# Reading a Nanobody Interface, One Mutant at a Time

The target is a DUF721 domain-containing protein from Bacteroidota, and the binder is a nanobody whose three variable loops (CDR1, CDR2 and CDR3) do most of the touching.

Target sequence: MRKEHIQPIGDILKEYLKVFRLQSKIDETTLITSWKQVLGPSINSYTRDLSIRNKILYVSLTSSALRNELMLMRTRLIKELNDVVGTDVIEDIKFR

Starting nanobody: QVQLVESGGGLVQPGGSLRLSCAASGSTSSRYREGWYRQAPGEQRESVASMSLFGFADYADSVKGRFTISRDNAKNTVALQMNSLKPEDTAVYYCHADSWRNTRALDYWGQGTQVTVSS

Predicted complex (target, then binder):
Amino acid sequence: MRKEHIQPIGDILKEYLKVFRLQSKIDETTLITSWKQVLGPSINSYTRDLSIRNKILYVSLTSSALRNELMLMRTRLIKELNDVVGTDVIEDIKFR
Amino acid sequence: QVQLVESGGGLVQPGGSLRLSCAASGSTSSRYREGWYRQAPGEQRESVASMSLFGFADYADSVKGRFTISRDNAKNTVALQMNSLKPEDTAVYYCHADSWRNTRALDYWGQGTQVTVSS
């Protein structure tokens, strides 16, 4: 008859990492869906695509004039978008 | 804990103009998106004009070219200049401010000011 199983510390760590990865995905989705709320419907209508990779938000816009304008406020955009989520989801924005 | 107070409503003839103003008091540390909504009797409240945190304005199709939202450079006020008013613009106009921080939406409403456009 086997004795009670001792749960190794590695199993506890794996469960923690699973929760952390899920929360990170939720945070990224929250940041992306907040774009319309932060910038407004007009800016959102010029936004073709939004994606996050390696803590960088990639923004594709249909207007080069708008892209240039948003580039001038990049630091403020990073702050406001992260503030909506309450964590540092992104550290940079790149405009395509 | 922000208090919003509207002013500038009244009775005006079609084609006339009115300027609404919204003064905010209370905590000033928060940044708010600001806007104007209106509600006619028996209708749902609808967005009229809004200004993003970055100063980008958005308008309902029914008021584009006639209404202009702006911030006054004085006491943290938001104004709505309404030109070429029509009877269908008759409604109670509400100032609105909201803030999205830490996944929490906080919003504030003024008490409203009546605008009546009557021939």
């Amino acid at each position: 008859m086997r004795k009670e199983h001792i749960q190794p510390i590695g199993d506890i760590l794996k469960e923690y990492l699973k929760v952390f990865r899920l929360q990170s995905k939720i945070d990224e989705t929250t940041l992306i869906t907040s774009w319309k709320q932060v910038l407004g419907p007009s800016i959102n209508s010029y936004t073709r695509d939004l994606s996050i990779r390696n803590k960088i938000l990639y923004v594709s816009l249909t207007s080069s004039a708008l892209r240039n304008e948003l580039m001038l406020m990049r630091t403020r955009l990073i702050k406001e978008l992260n503030d909506v989520v309450g964590t540092d989801v992104i550290e940079d924005i790149k405009f395509r | 804990q922000v208090q919003l107070v509207e002013s500038g409503g009244g009775l005006v003839q079609p084609g006339g103009s009115l300027r609404l103003s919204c003064a905010a008091s209370g905590s000033t540390s928060s940044r708010y998106r600001e806007g104007w909504y209106r509600q006619a009797p028996g209708e749902q409240r609808e967005s009229v004009a809004s200004m993003s945190l970055f100063g980008f304005a958005d308008y309902a199709d029914s008021v584009k070219g006639r209404f202009t939202i702006s911030r006054d450079n004085a006491k943290n006020t938001v104004a709505l200049q309404m030109n070429s008013l029509k009877p269908e613009d008759t409604a109670v106009y509400y100032c609105h401010a909201d803030s999205w921080r830490n996944t929490r939406a906080l919003d504030y409403w003024g008490q409203g000011t009546q605008v009546t456009v009557s021939s």

Every structure and every binding outcome here comes from computation, not from a laboratory measurement. Both chains are numbered sequentially, so the nanobody numbers don't follow an antibody scheme.

The site lies mostly on target helices. It offers a greasy patch that includes Val38, Leu39, Ile43, Leu70, Met73 and Leu77, with charged Arg76, Lys79, Glu80 and Asp83 nearby. Pro41 and Ser42 sit at one end, Gln37 and Val84 at another. The starting nanobody is the first current lead, and a mutant replaces it only by outranking it.

## CDR2 on the greasy patch

What happens if the binder takes three CDR2 swaps together: Leu53 to Val, Phe56 to Leu and Asp58 to Glu? This mutant is expected to be a much weaker binder, and the lead stands. In the lead, Phe56 packs against target Leu39, Ile43, Leu70 and Met73, Asp58 hydrogen-bonds with Ser42, and the backbone of Leu53 hydrogen-bonds to Arg76. The mutant yields no pose firm enough to read. Losing the aromatic ring at 56 may contribute, but the swaps can't be separated.

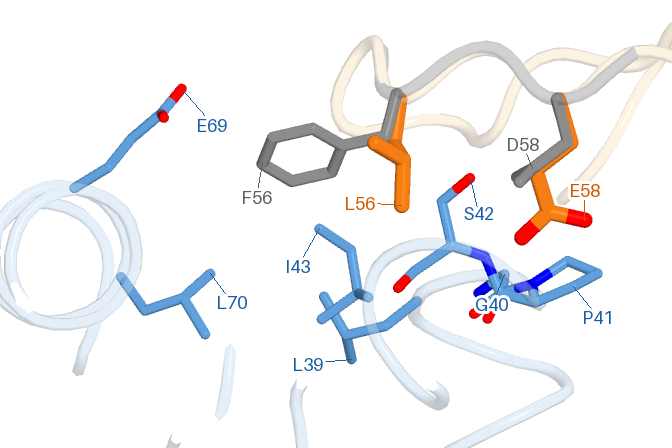
Phe56 to Leu and Asp58 to Glu, laid onto the earlier pose, with the old side chains gray, the new ones orange and target residues including Leu39, Ser42 and Leu70 blue. In every panel, a dashed line is a polar contact in that particular model; the description keeps to bonds found in a majority of the models.

How about Leu53 to Met, Phe54 to Leu and Asp58 to His? It underperforms the unchanged lead in silico by a wide margin. Phe54 normally packs across target Val38, Leu39, Met73, Arg76, Leu77 and Glu80. Leucine is still greasy but smaller and not aromatic, while histidine at 58 gives up aspartate's negative charge. Either could matter; with no reliable pose, neither can be singled out.

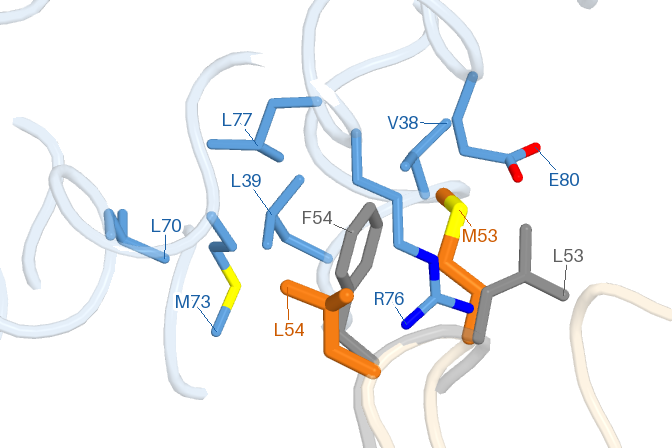
Phe54 to Leu and Leu53 to Met, laid onto the earlier pose near target Leu39, Met73 and Leu77.

## Around target Arg76

Binder Arg31 sits close to target Arg76, positive beside positive. Does Arg31 to Ala help or hurt? The modelled interaction gets weaker, so Arg31 stays. Alanine removes the like-charge pairing and makes no steady contact of its own. On charge alone one might expect a gain, so the contacts don't explain this result.

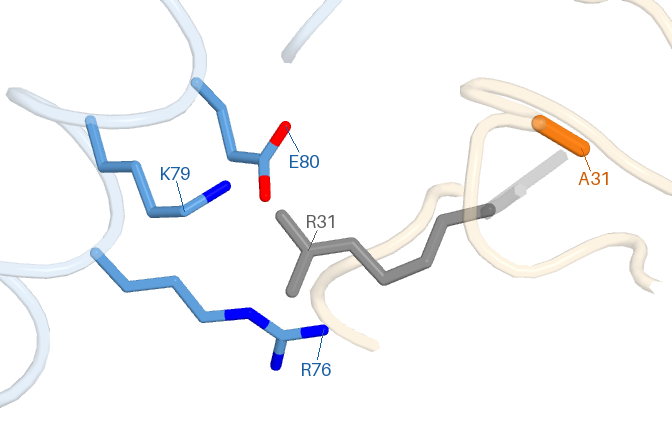
Arg31 to Ala near target Arg76, Lys79 and Glu80.

Next to it in the complex, what does Leu53 to Phe do? Alone, this swap is predicted to reduce affinity, and leucine is kept. The lead's hydrogen bond to Arg76 comes from the backbone of residue 53, not its side chain. The mutant's pose is too uncertain to show whether that bond survives; phenylalanine's extra bulk may be hard to fit here.

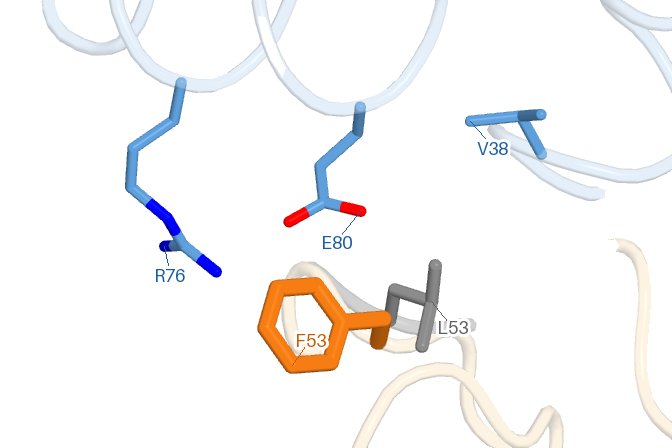
Leu53 to Phe near target Val38, Arg76 and Glu80.

## CDR1 at target Gln37

Arg33 packs on target Gln37, and its side chain hydrogen-bonds to that residue's backbone. Can Arg33 to Lys do the same job? In silico, it underperforms the lead, which keeps arginine. Lysine only grazes Gln37, and a backbone hydrogen bond between binder Asn102 and target Val84 also disappears. Both side chains are positive, but arginine has more hydrogen-bonding groups, a likely part of the difference.

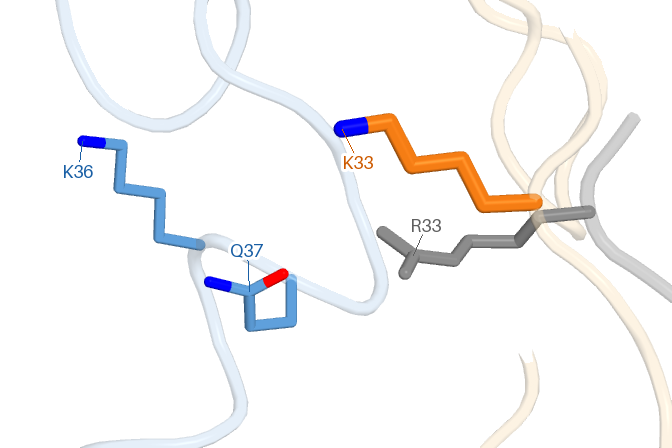
Arg33 to Lys near target Lys36 and Gln37.

## Swaps spread across the loops

What if the changes span all three loops: Arg31 to Gly, Phe54 to Ile and Arg101 to Pro? A far weaker binder is expected, and none of the swaps is carried forward. Phe54 has the broadest contacts of the three, while Arg101 makes only light contact with target Asp83 and Val84. Isoleucine lacks the aromatic ring, a plausible cost, but the unsettled pose leaves the blame shared.

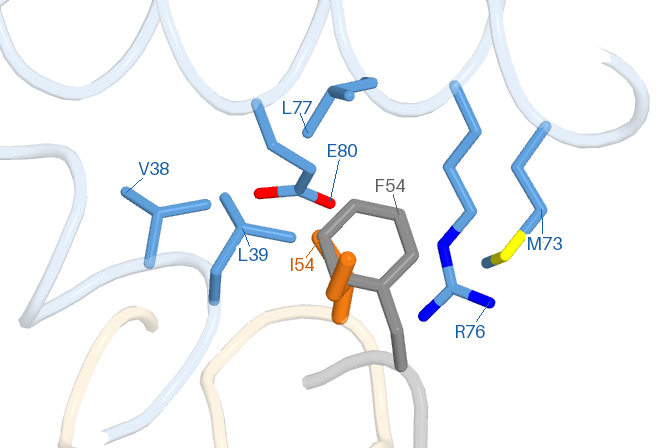
Phe54 to Ile near target Val38, Met73 and Leu77.

Now Phe56 to Asn, Ala57 to Thr and Thr103 to Ile: how does that trio fare? Its predicted binding is much weaker than the lead's. Asparagine is polar, a poor match for the greasy target residues around Phe56. Ala57 had only a light touch on Ser42, and Thr103 made a backbone hydrogen bond with Val84. No dependable pose shows what becomes of these contacts.

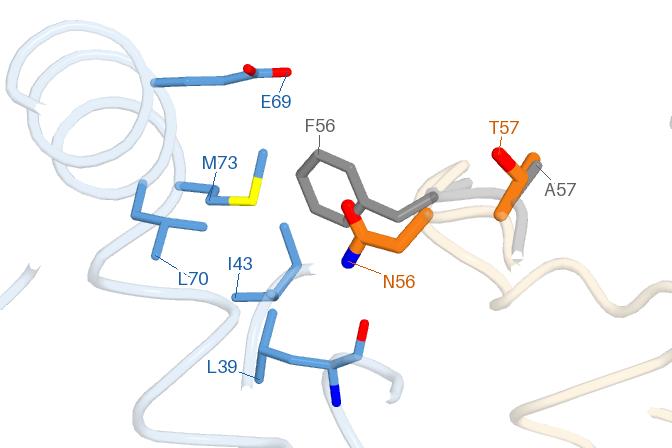
Phe56 to Asn and Ala57 to Thr, laid onto the earlier pose near target Leu39, Ile43 and Met73.

And Ser52 to Ile, Asn102 to Glu and Thr103 to Ser? This mutant, too, falls far behind the lead in silico. Ser52 packs on target Leu39, while Asn102 and Thr103 pair with the target through backbone hydrogen bonds. Glutamate brings negative charge near target Asp83, which may be unfavorable, but the model gives no trustworthy pose to test that idea.

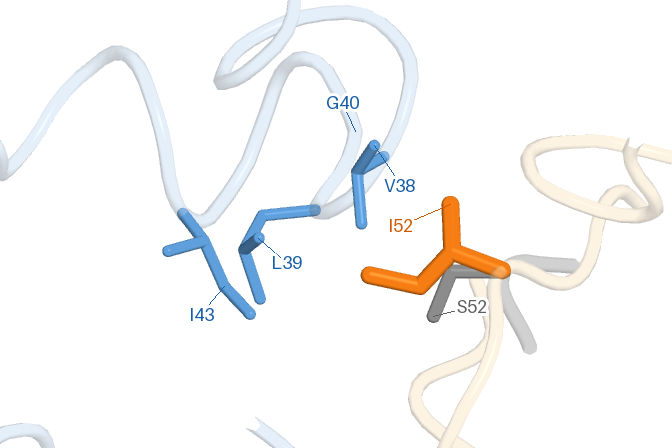
Ser52 to Ile near target Val38, Leu39 and Ile43.

## Phe56 and its neighbors

What does Phe56 to His do by itself? It is expected to reduce affinity sharply, and phenylalanine remains. This time no other swap shares the responsibility. Histidine has a ring, but a smaller and more polar one, probably less at home beside target Leu39, Ile43, Leu70 and Met73. The pose itself is unclear.

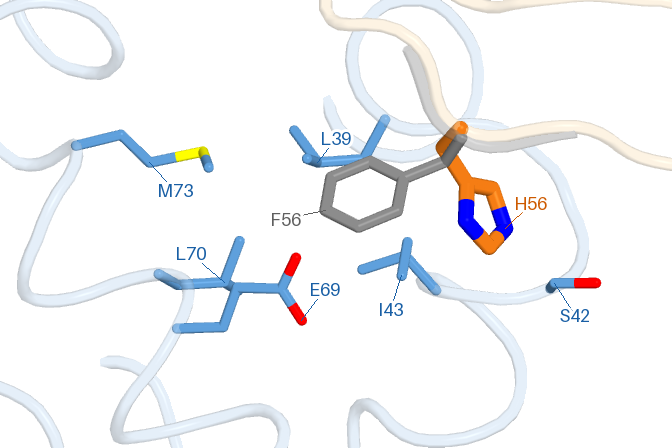
Phe56 to His, laid onto the earlier pose near target Leu39, Ile43 and Leu70.

Would a greasy, non-aromatic side chain do, in a mutant with Arg31 to Trp, Phe56 to Ile and Asn102 to Ile? The modelled interaction gets much weaker, leaving the lead in place. Isoleucine keeps the greasy character at 56 but not the ring. Asn102's backbone bonds with Asp83 and Val84 can't be traced in the uncertain pose, and the three swaps remain entangled.

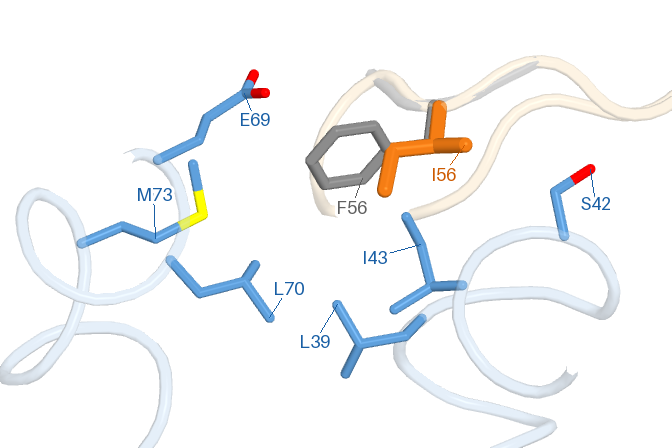
Phe56 to Ile, laid onto the earlier pose near target Ile43, Leu70 and Met73.

## CDR1 beside Glu80 and Asp83

Ser30 makes no steady contact with the target. What does Ser30 to Lys change? It outperforms the lead in silico and becomes the new one. Lys30 packs on target Glu80 and forms salt bridges with Glu80 and Asp83, despite having Lys79 close by. Asp58's packing on Ser42 and Thr103's backbone hydrogen bond with Val84 are lost. Opposite charges meeting probably outweigh those losses.

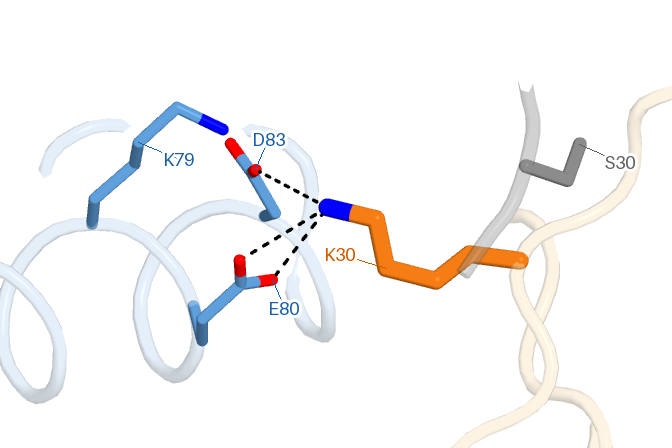
Ser30 to Lys near target Lys79, Glu80 and Asp83.

With Lys30 in place, how do Ser52 to Arg, Phe54 to Tyr and Thr103 to Ser perform? They make for a far weaker predicted binder, so the Lys30 lead stands. Tyrosine keeps the ring at 54 but adds a polar hydroxyl, which may suit the greasy surroundings less well. Arginine at 52 is a large change too, and the model settles on no clear pose.

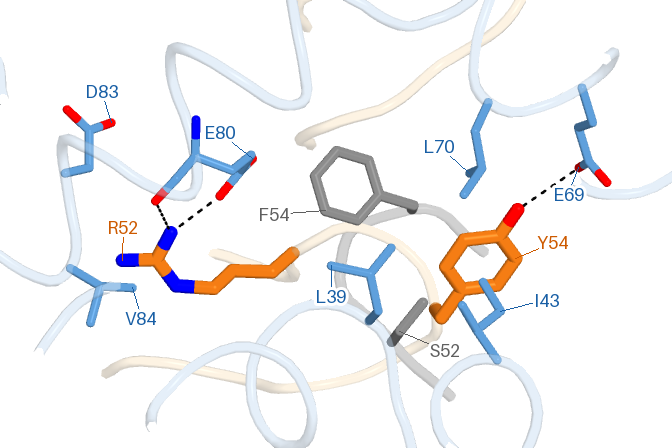
Phe54 to Tyr and Ser52 to Arg near target Leu39, Glu80 and Asp83.

## Tyr32, Ser52 and the middle of the site

Can new packing from CDR2 offset a smaller CDR1 side chain, with Tyr32 to Ser, Ser52 to Phe and Ala57 to Leu? The mutant underperforms in silico, and the lead is unchanged. Phe52 spreads over target Gln37, Val38, Leu39, Gly40 and Pro41, and Leu57 lightly touches Ser42. But Ser32 gives up Tyr32's packing on Val38 and Val84, Lys30 loses its salt bridge with Asp83, Arg33 its packing on Gln37, and Asp58 its hydrogen bond to the backbone of Ser42. Those losses may outweigh the gain.

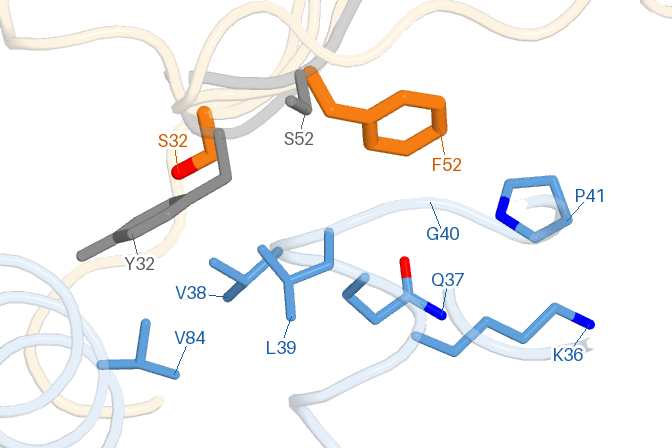
Ser52 to Phe and Tyr32 to Ser near target Gln37, Leu39 and Val84.

What about Leu53 to Gln, Asp58 to Thr and Thr103 to Ile? Predicted affinity drops heavily, and all three original residues stay. Asp58 packs on target Pro41 and hydrogen-bonds with Ser42; threonine is smaller and uncharged, perhaps a weaker partner. The pose can't be trusted, so the loss can't be assigned.

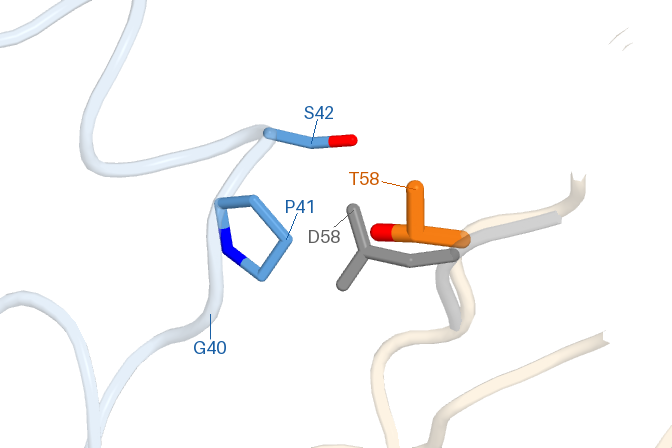
Asp58 to Thr, laid onto the earlier pose near target Gly40, Pro41 and Ser42.

If an aromatic ring matters at 56, does Phe56 to Trp serve? As a single swap it is expected to be a weaker binder, so the lead keeps Phe56. Tryptophan still packs on target Leu39, Ile43, Leu70 and Met73, losing only Glu69. Its larger size may fit less comfortably, though the contacts alone say little.

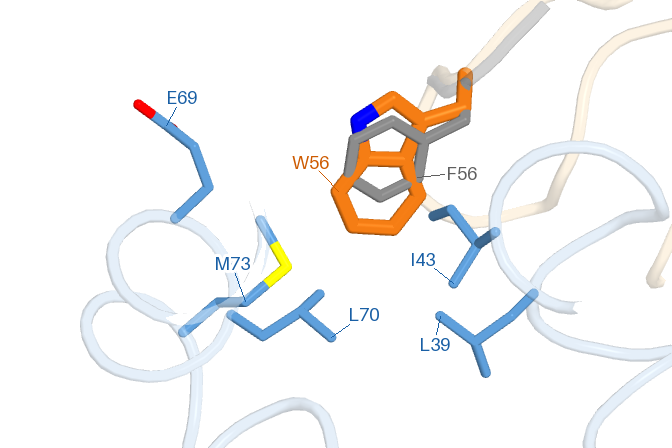
Phe56 to Trp near target Leu39, Glu69 and Met73.

## CDR3 along Gln37 and Val84

How do Asp98 to Ala, Trp100 to Phe and Thr103 to Gly do together? They are expected to enhance affinity, and all three join the lead. Phe100 keeps the packing on target Gln37 and Val84 but drops Ser34. Residue 98 makes no steady contact before or after, and Gly103 touches the target as lightly as Thr103 did. The contacts don't reveal the source of the gain.

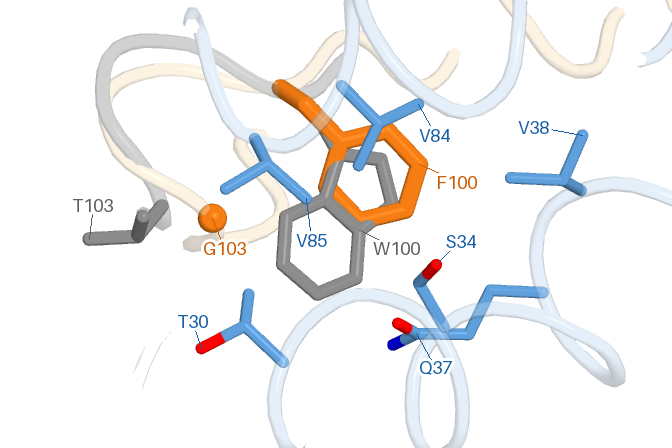
Trp100 to Phe and Thr103 to Gly near target Ser34, Gln37 and Val84.

## Fine-tuning across the three loops

What follows from Ser29 to Val, Leu53 to Ile and Asn102 to Arg? The modelled interaction gets stronger, making this the new lead. Ile53 regains the backbone hydrogen bond to target Arg76 but not Leu53's packing on Glu80, and Arg102 grazes Val84 and Val85. Elsewhere, Tyr32 now packs on Glu80, while Arg33 packs on Val38 and hydrogen-bonds to the backbone of Leu39; Phe54 loses Val38. The added contacts plausibly help, but no single swap can claim them.

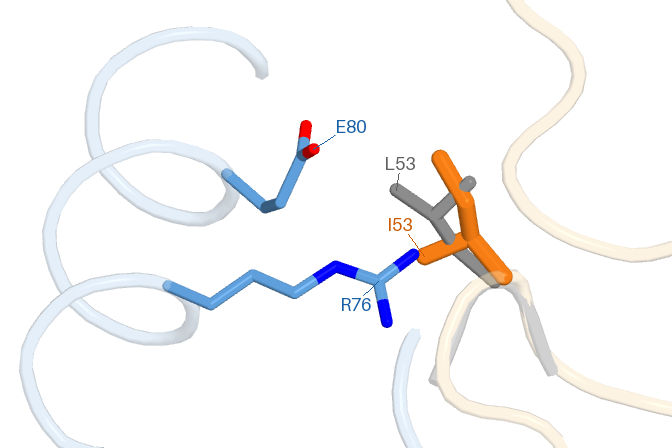
Leu53 to Ile near target Arg76 and Glu80.

Do Lys30 to Arg, Phe54 to Leu and Ala105 to Leu add anything? Computed binding is weaker, and none is adopted. Arg30 keeps both salt bridges but not the packing on Glu80; Leu54 loses Leu39; Leu105 touches Gln37 as lightly as alanine did. Tyr32, Ile53 and Phe100 gain packing on Asp83, Glu80 and Ser34, but Arg33 loses its contacts with Val38 and Leu39. Less packing from a smaller residue 54 may contribute.

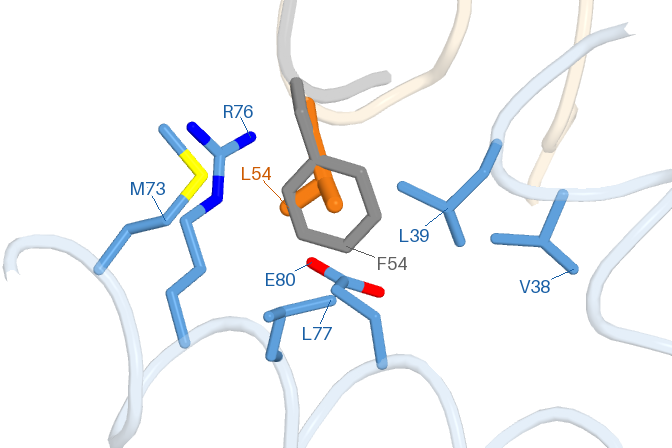
Phe54 to Leu near target Leu39, Met73 and Leu77.

## The final design

The best design is the lead that carries Val29, Lys30, Ile53, Ala98, Phe100, Arg102 and Gly103. It is predicted to bind far better than the starting nanobody, with a confident modelled interface.

Final nanobody: QVQLVESGGGLVQPGGSLRLSCAASGSTVKRYREGWYRQAPGEQRESVASMSIFGFADYADSVKGRFTISRDNAKNTVALQMNSLKPEDTAVYYCHAASFRRGRALDYWGQGTQVTVSS

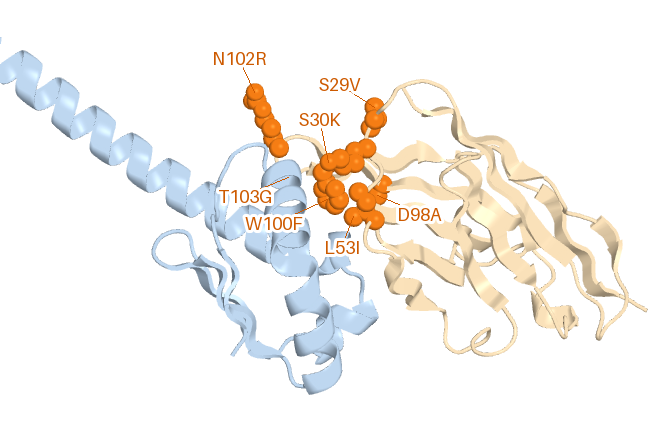
The whole final complex, with the target pale blue, the nanobody pale orange and the side chains that differ from the start shown as orange spheres.

## What this target wants from a binder

The predictions favor phenylalanine at 56, against the patch of Leu39, Ile43, Leu70 and Met73. Histidine and tryptophan both do worse there as single swaps, so a ring alone isn't enough. Phenylalanine is also the best choice tried at 54, though its replacements always came with other changes.

Near target Glu80 and Asp83, a positive side chain at 30 is favored: lysine helps on its own, while arginine was tried only in company. Arginine at 33 is preferred to lysine, and Arg31 is worth keeping even though it faces Arg76.

Other lessons are more tentative. Asp58 suits the Ser42 end, and every mutant that replaces it does worse, always alongside other swaps. Position 53 accepts isoleucine within a successful combination, but phenylalanine alone is unfavorable. Phe100, Arg102 and Gly103 also come from successful combinations, so their separate values are unknown.

What to avoid, on these predictions, is trading the aromatic residues at 54 and 56 for smaller or more polar ones, or assuming that new packing, like that of Phe52, will make up for contacts lost elsewhere.